# Designing a nanobody against an Actinomyces DUF6440 protein

The target is a DUF6440 domain-containing protein from Actinomyces.

Target sequence: MFKRKNKTATNDRFETVSRGRVPGTTIQDVVLRDRQTGVCYLLTSWGYGTGLSPLLDAEGKPVVLDDKPATTR

Starting nanobody, numbered sequentially along the chain: QVQLVESGGGLVQAGGSLRLSCAASGFTLSDNRTRWYRQAPGKEREWVAAISADDDSTYYADSVKGRFTISRDNAKNTVYLQMNSLKPEDTAVYYCNVLKFDSGPGLKAYWGQGTQVTVSA

In silico complex, binder last:
């Protein structure tokens, strides 16, 4: 059972933004967000392999997700 | 295809309550971060609340903390915004939004058409 945040977790740093699969495969794709910076990462997994990369936009820059109306983009 | 439909808006007196709904079709809401935004006349669209995929962690703008609650019903594929202790400054069109990693670079945002909330003094 997934627990509420701020309980026994030692680092509540990442949250899931989007979860899915590459069509026609068993490859999972999960976008994680660093709660402190807003920087997003793409986590992929299949069988025994797992890969993690910053999630990049069309210009090759890391995607930063900031839900607040503050000055951060 | 991917579709979001908001409902539940209306006219309410200050201090009252409303519950907004965002029904999704074409995808599973719990796999995606879902957000509420609002846009008051003459102002920029502003973030109100979010619910994480998977673990149901919830987040709120400071202006609504303690008054608004976001929740999700996975069986109905619907996200809710319970709005209590409403104030005239909460008057806006409310939009739900989902972020998906499915096409194009980065994350793609999908928006509903919005539902009007009007809070009279």
């Amino acid at each position: 059972m997934f627990k509420r945040k701020n309980k026994t977790a030692t680092n509540d740093r990442f949250e899931t933004v989007s979860r899915g699969r590459v069509p026609g495969t068993t490859i999972q794709d999960v976008v994680l967000r660093d709660r402190q910076t807003g920087v997003c990462y793409l986590l992929t997994s299949w069988g025994y392999g797992t890969g993690l990369s910053p999630l990049l936009d069309a210009e090759g820059k890391p995607v930063v997700l900031d839900d607040k109306p503050a000055t951060t983009r | 295809q991917v579709q979001l439909v908001e409902s539940g808006g209306g006219l309410v007196q200050a201090g009252g309550s409303l519950r907004l709904s965002c029904a999704a079709s074409g995808f599973t809401l719990s796999d995606n971060r879902t957000r509420w935004y609002r846009q008051a006349p003459g102002k920029e669209r502003e973030w109100v609340a979010a619910i994480s995929a998977d673990d149901d962690s919830t987040y709120y703008a400071d202006s609504v903390k303690g008054r608004f609650t976001i929740s999700r019903d996975n069986a109905k594929n619907t996200v809710y915004l319970q709005m209590n202790s409403l104030k005239p400054e909460d008057t806006a069109v409310y939009y739900c939004n989902v972020l998906k990693f499915d096409s194009g670079p980065g994350l793609k945002a999908y928006w509903g058409q919005g539902t009007q909330v009007t809070v009279s003094a």

All structures and binding effects here are predicted from computer models, not measured.

## The CDR3 backbone

Problem: Binder G106 makes a backbone-to-backbone hydrogen bond with target L56. Predict which way G106L shifts affinity.

Solution: Downward; affinity likely drops, and the starting design remains the template. The variant has no reliable modelled pose, so its contacts are unknown. The loop may need glycine's small size or flexibility.

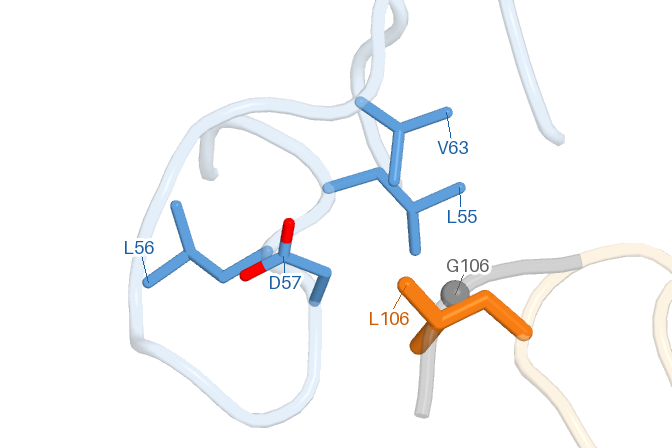
G106L near target L55, L56, D57 and V63, with the old side chain gray, the new one orange and target residues blue. Each close-up shows one of several predicted models, with close polar atoms joined by dashes; only those that persist from model to model count as bonds in the text.

## CDR1 and CDR2 around target E15, R19 and R35

Problem: Binder D31 rests against target R19, and their backbones share a hydrogen bond. Is D31S a gain-of-affinity replacement?

Solution: No, predicted affinity is unchanged, and the template stays. Serine keeps both contacts and adds a hydrogen bond to R19, suggesting that the charge is dispensable.

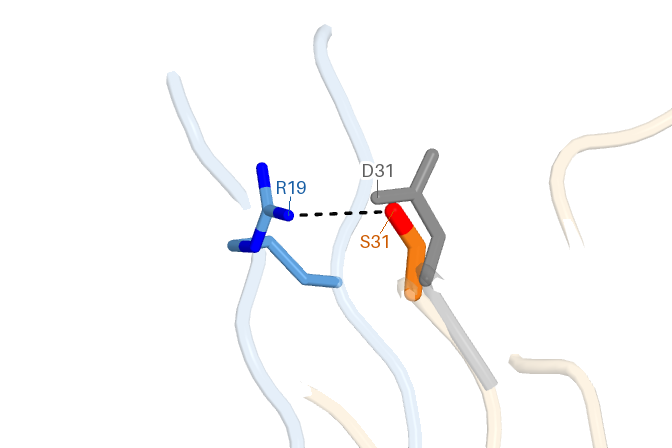
D31S beside target R19.

Problem: Binder D54 packs against and hydrogen-bonds to target T16, and forms a salt bridge with target R19. Does D54E do anything to binding?

Solution: Not really; it is predicted to be neutral and is not kept. The longer acid retains only the T16 hydrogen bond, so the salt bridge may be worth little.

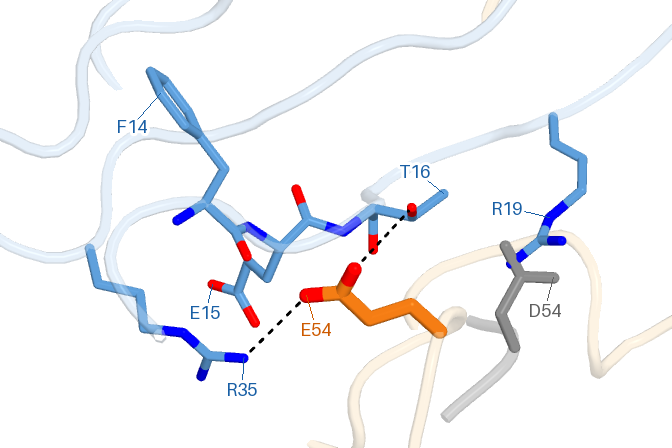
D54E near target E15, T16, R19 and R35.

Problem: Binder D55 forms a salt bridge with target R35. Assess whether D55E is likely to gain or lose affinity.

Solution: Likely neither, so the template stands. Glutamate finds no lasting partner, and binder D54 loses its contacts with target T16. These interactions seem to contribute little.

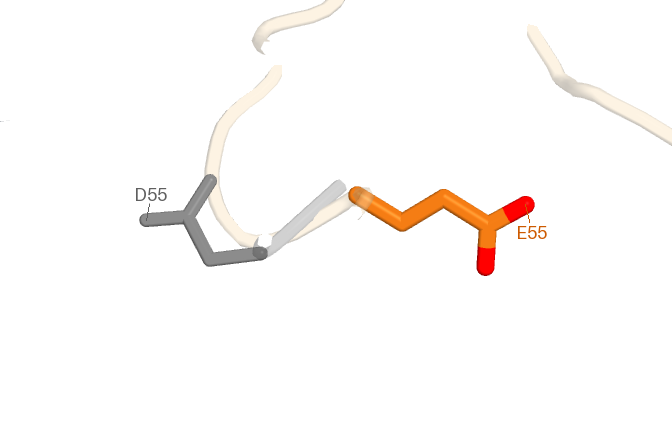
D55E, with the old binder laid onto the new pose and no target residue close enough to draw.

Problem: Binder S52 hydrogen-bonds to target E15, while binder Y59 packs on E15 and hydrogen-bonds to it and to target R35. Predict how S52H with Y59W shifts affinity.

Solution: In neither direction; affinity likely holds, and neither is adopted. H52 hydrogen-bonds to target R35, and W59 lies against it. New contacts elsewhere, including binder R33 packing on target E15, may offset the lost bonds.

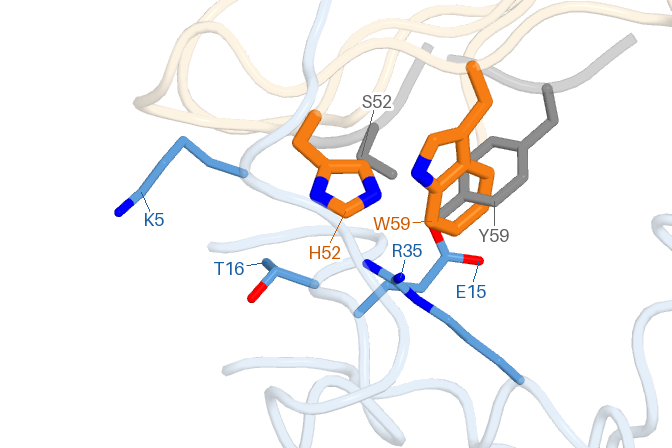
S52H and Y59W near target E15, T16 and R35.

Problem: Binder R33 forms salt bridges with target E15 and D67, packs and pairs backbones with target V17, and sits near the like-charged target R33. Is R33Y a gain-of-affinity replacement?

Solution: No, predicted affinity is about the same, and arginine stays. Tyrosine preserves only the V17 contacts. In this template, relief from charge repulsion may balance the lost salt bridges.

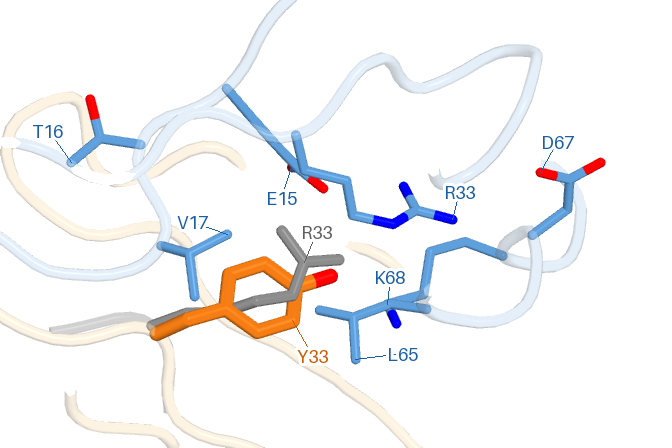
R33Y near target E15, V17, R33 and D67.

Problem: D55I puts a hydrophobic side chain in place of the binder's salt bridge to target R35. Does it do anything to binding?

Solution: Not really; the prediction is neutral, and the template is unchanged. Isoleucine makes no consistent target contact, again suggesting that this bridge is optional.

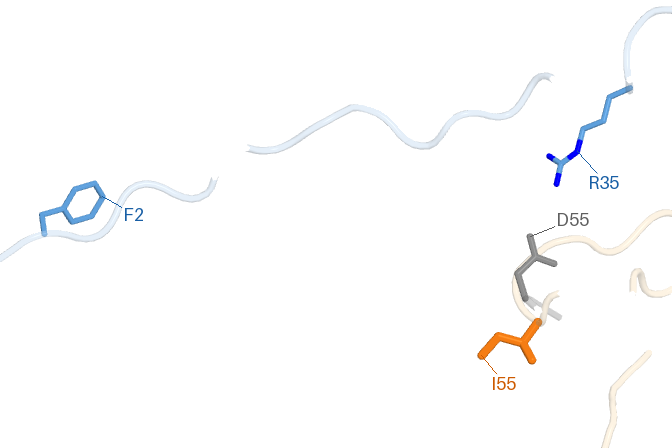
D55I near target F2 and R35.

Problem: D55N keeps the shape of the binder aspartate that pairs with target R35 but removes its charge. Assess whether affinity is likely to rise or fall.

Solution: Likely neither, and D55 remains. Asparagine has no stable partner, though binder D31 gains a salt bridge with target R19. Position 55 appears indifferent to all three replacements.

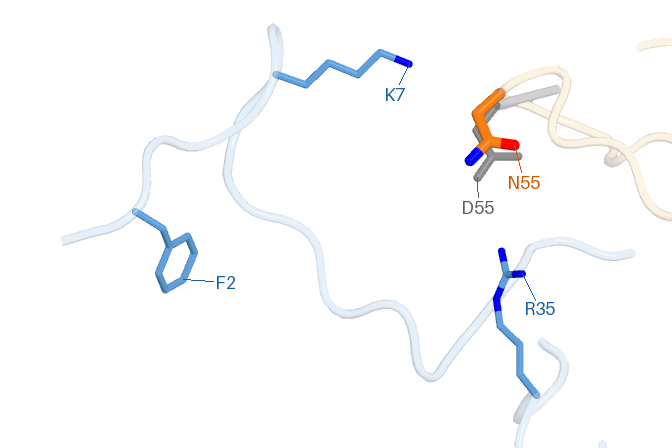
D55N near target F2, K7 and R35.

Problem: D31G removes the binder side chain lying against target R19. Predict which way affinity moves.

Solution: Neither way; it likely holds, and the template stays. The backbone bond to R19 survives, and binder A53 now touches target V17. As with serine, the backbone seems to matter most.

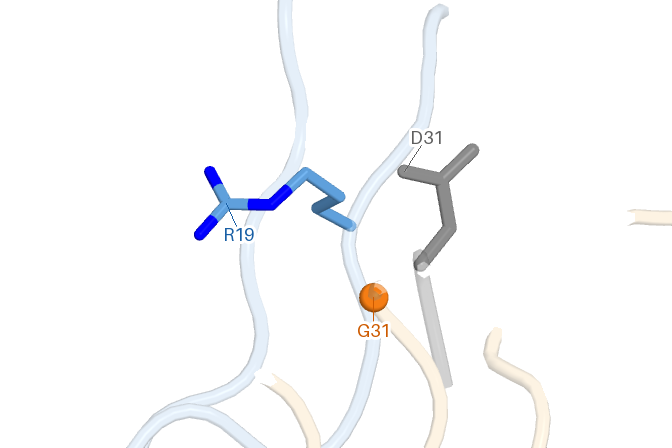
D31G beside target R19.

## The target's strands, from E15 to L42

Problem: Binder S52 hydrogen-bonds to target E15. Binder F101 packs against target D29, V31, L42 and L55, and its backbone bonds to target S18. Is S52E with F101V a gain-of-affinity pair?

Solution: No, predicted affinity falls, and both are dropped. The pose is too uncertain to read. Glutamate could repel E15, or valine could underfill the largely hydrophobic patch; this variant cannot separate the two.

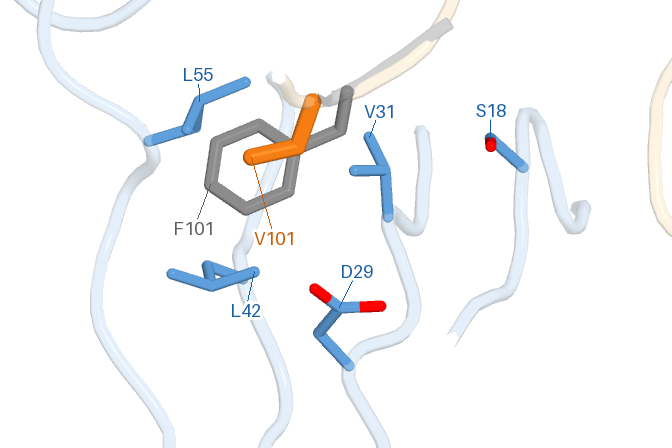
F101V near target S18, D29, V31, L42 and L55.

Problem: Binder N32 hydrogen-bonds to target S18. Does N32H do anything to binding?

Solution: Yes, it is predicted to strengthen binding greatly, and this variant becomes the template. Histidine keeps the bond and also packs against S18, while binder Y37 gains a hydrogen bond to the backbone of target D67. The ring may seat the nanobody better, though these modest changes hardly explain so large a gain.

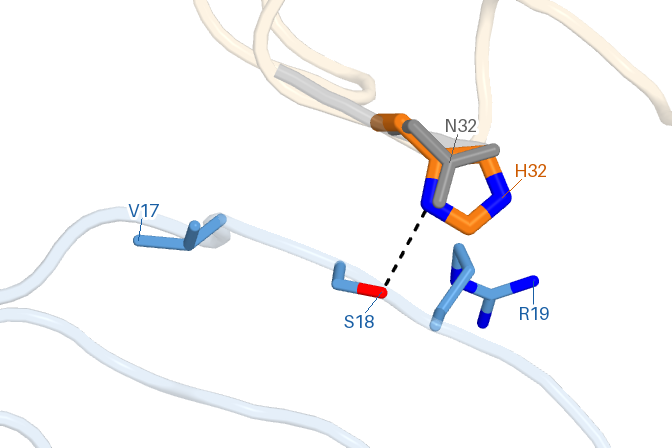
N32H near target V17, S18 and R19.

Problem: In this template, binder D31 has a salt bridge to target R19 alongside its packing and backbone bond, and binder S52 hydrogen-bonds to target E15. Assess whether D31E with S52V is likely to gain or lose affinity.

Solution: Likely to gain, and both join the template. E31 keeps the R19 contacts, and V52 packs on E15 instead of bonding to it. Binder D54 gains packing on R19, while binder H32 loses its packing on target S18. A closer fit may help, but neither replacement can be credited alone.

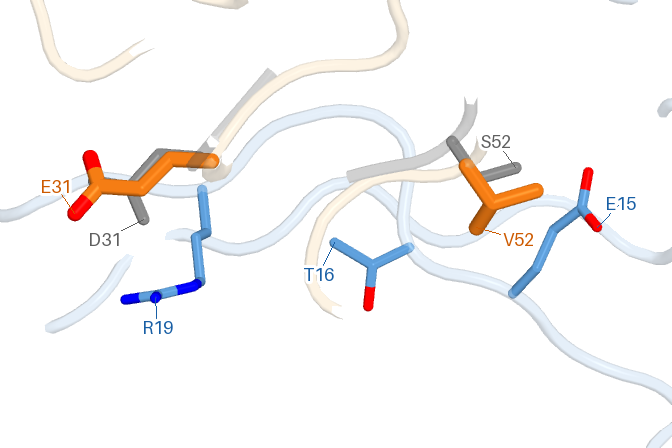
D31E and S52V near target E15, T16 and R19.

Problem: Binder R33 still bridges target E15 and D67, holds target V17 and lies near target R33, and it now packs on target L65 too. Predict how R33Y shifts affinity in this template.

Solution: Sharply downward in the prediction, so arginine stays. Tyrosine keeps the V17 contacts and hydrogen-bonds to D67, but both salt bridges and the L65 contact vanish. Binder R35 also loses its bridge to D67. The same replacement was neutral earlier, so the improved interface apparently depends more on this charged network.

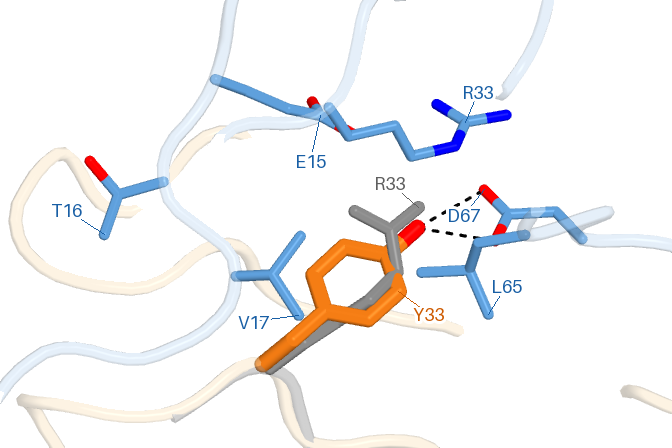
R33Y near target E15, V17, L65 and D67.

Problem: Binder R33 links target E15, V17, L65 and D67, whereas binder A109 only grazes target R73. Is R33N with A109G a gain-of-affinity pair?

Solution: No, predicted affinity drops steeply, and the template stands. No trustworthy pose emerges. A short, neutral asparagine probably cannot span the two acids, although glycine may also unsettle CDR3.

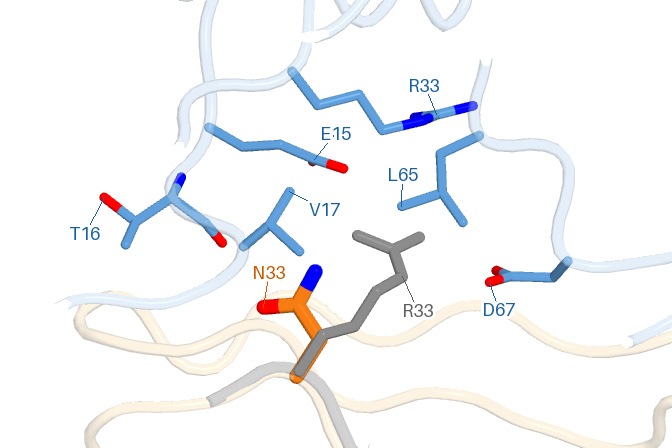
R33N, with the variant laid onto the earlier design's pose, near target E15, V17, L65 and D67.

Problem: Binder H32 hydrogen-bonds to target S18, and binder D54 has packing and a salt bridge with target R19. Does H32T with D54T do anything to binding?

Solution: Yes, it is predicted to weaken binding greatly, and neither is kept. T32 only brushes target V17 and S18, while T54 packs on R19 without the bridge. Given the N32H result, losing histidine is the likelier cause, but it is not isolated here.

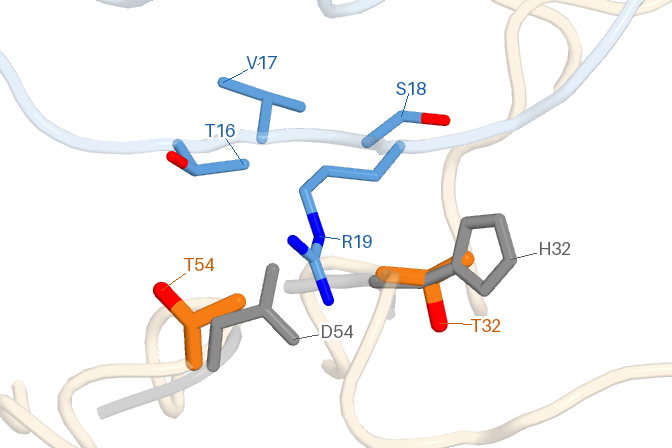
H32T and D54T near target T16, V17, S18 and R19.

Problem: Binder A53 packs against target T16. Assess whether A53K is likely to gain or lose affinity.

Solution: Likely to lose a great deal, so alanine remains. Lysine packs on T16 and target R19, bringing positive charges together. Binder D54 leaves R19 for T16, and binder Y59 stops packing on target E15. Repulsion and crowding are plausible causes.

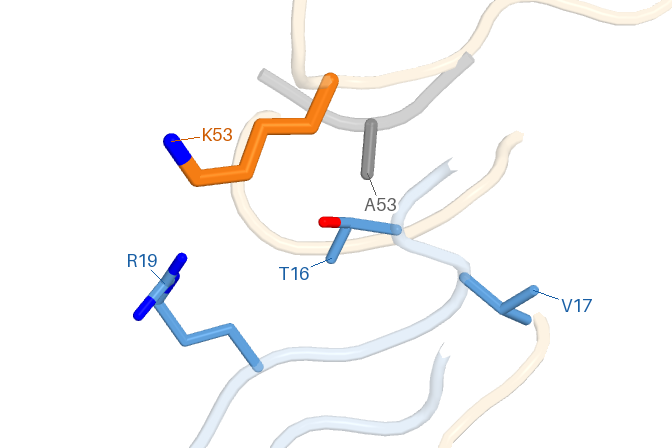
A53K near target T16, V17 and R19.

## Target R19 and the loops around P23 and D67

Problem: Binder D54 packs on and forms a salt bridge with target R19, while binder S103 has no steady partner. Predict how D54L with S103H shifts affinity.

Solution: Upward; affinity likely rises, and both enter the template. L54 gives up the bridge and packs on target T16 and R19. H103 lies against target V22 and P23, and hydrogen-bonds to target D29 and the backbone of target R21. This new foothold could explain the gain, though leucine may share the credit.

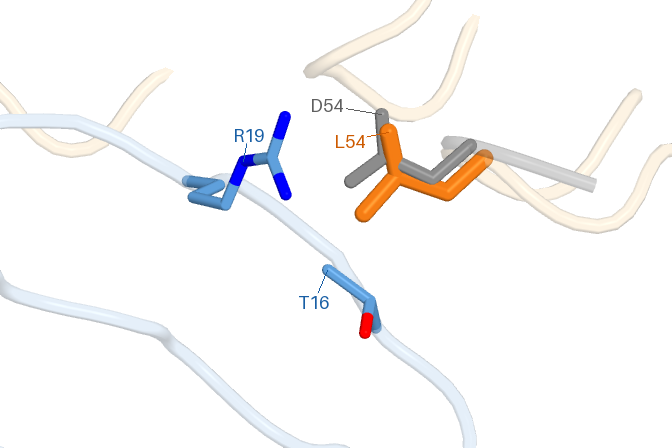
D54L near target T16 and R19.

Problem: Binder R35 packs against target D67 and forms a salt bridge with it. Is R35S a gain-of-affinity replacement?

Solution: No, it reduces predicted affinity and is not kept. Serine makes no lasting target contact, binder Y37 loses its bond to the D67 backbone, and binder R33 stops packing on target L65. Arginine's reach and charge probably help secure this loop.

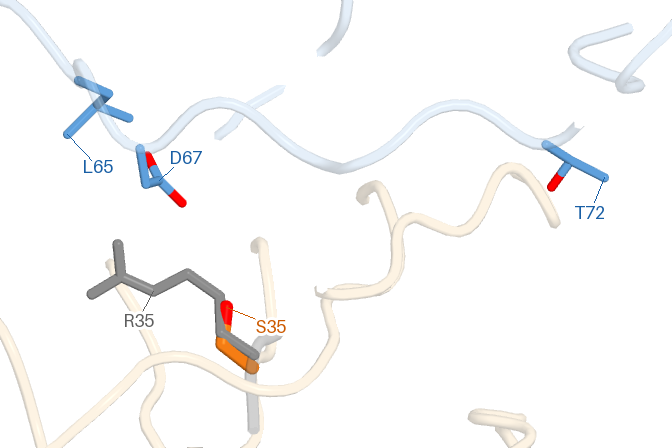
R35S near target L65, D67 and T72.

## What this target wants

The best design carries D31E, N32H, S52V, D54L and S103H, and is predicted to bind far better than the start.

Final sequence: QVQLVESGGGLVQAGGSLRLSCAASGFTLSEHRTRWYRQAPGKEREWVAAIVALDDSTYYADSVKGRFTISRDNAKNTVYLQMNSLKPEDTAVYYCNVLKFDHGPGLKAYWGQGTQVTVSA

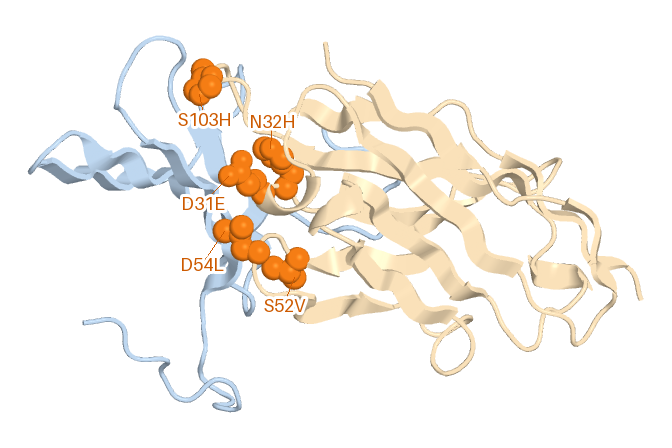
The final complex, with the target pale blue, the binder pale orange and side chains that differ from the start as orange spheres.

The predictions favor histidine at binder position 32, bonded to target S18, and arginines at binder 33 and 35, facing target D67, with binder R33 also reaching target E15. In CDR3 they favor glycine at 106. Binder L99, F101 and L107 cover a hydrophobic surface that includes target V17, V31 and L55, although none was tested alone.

Hydrophobic side chains at binder 52 and 54 and histidine at 103 are also favored, each on the evidence of a paired replacement. Binder positions 31 and 55 look tolerant, at least in the starting design.

The predictions argue against bulk at binder 106, lysine at 53 beside target R19, and removing either CDR1 arginine from the improved interface.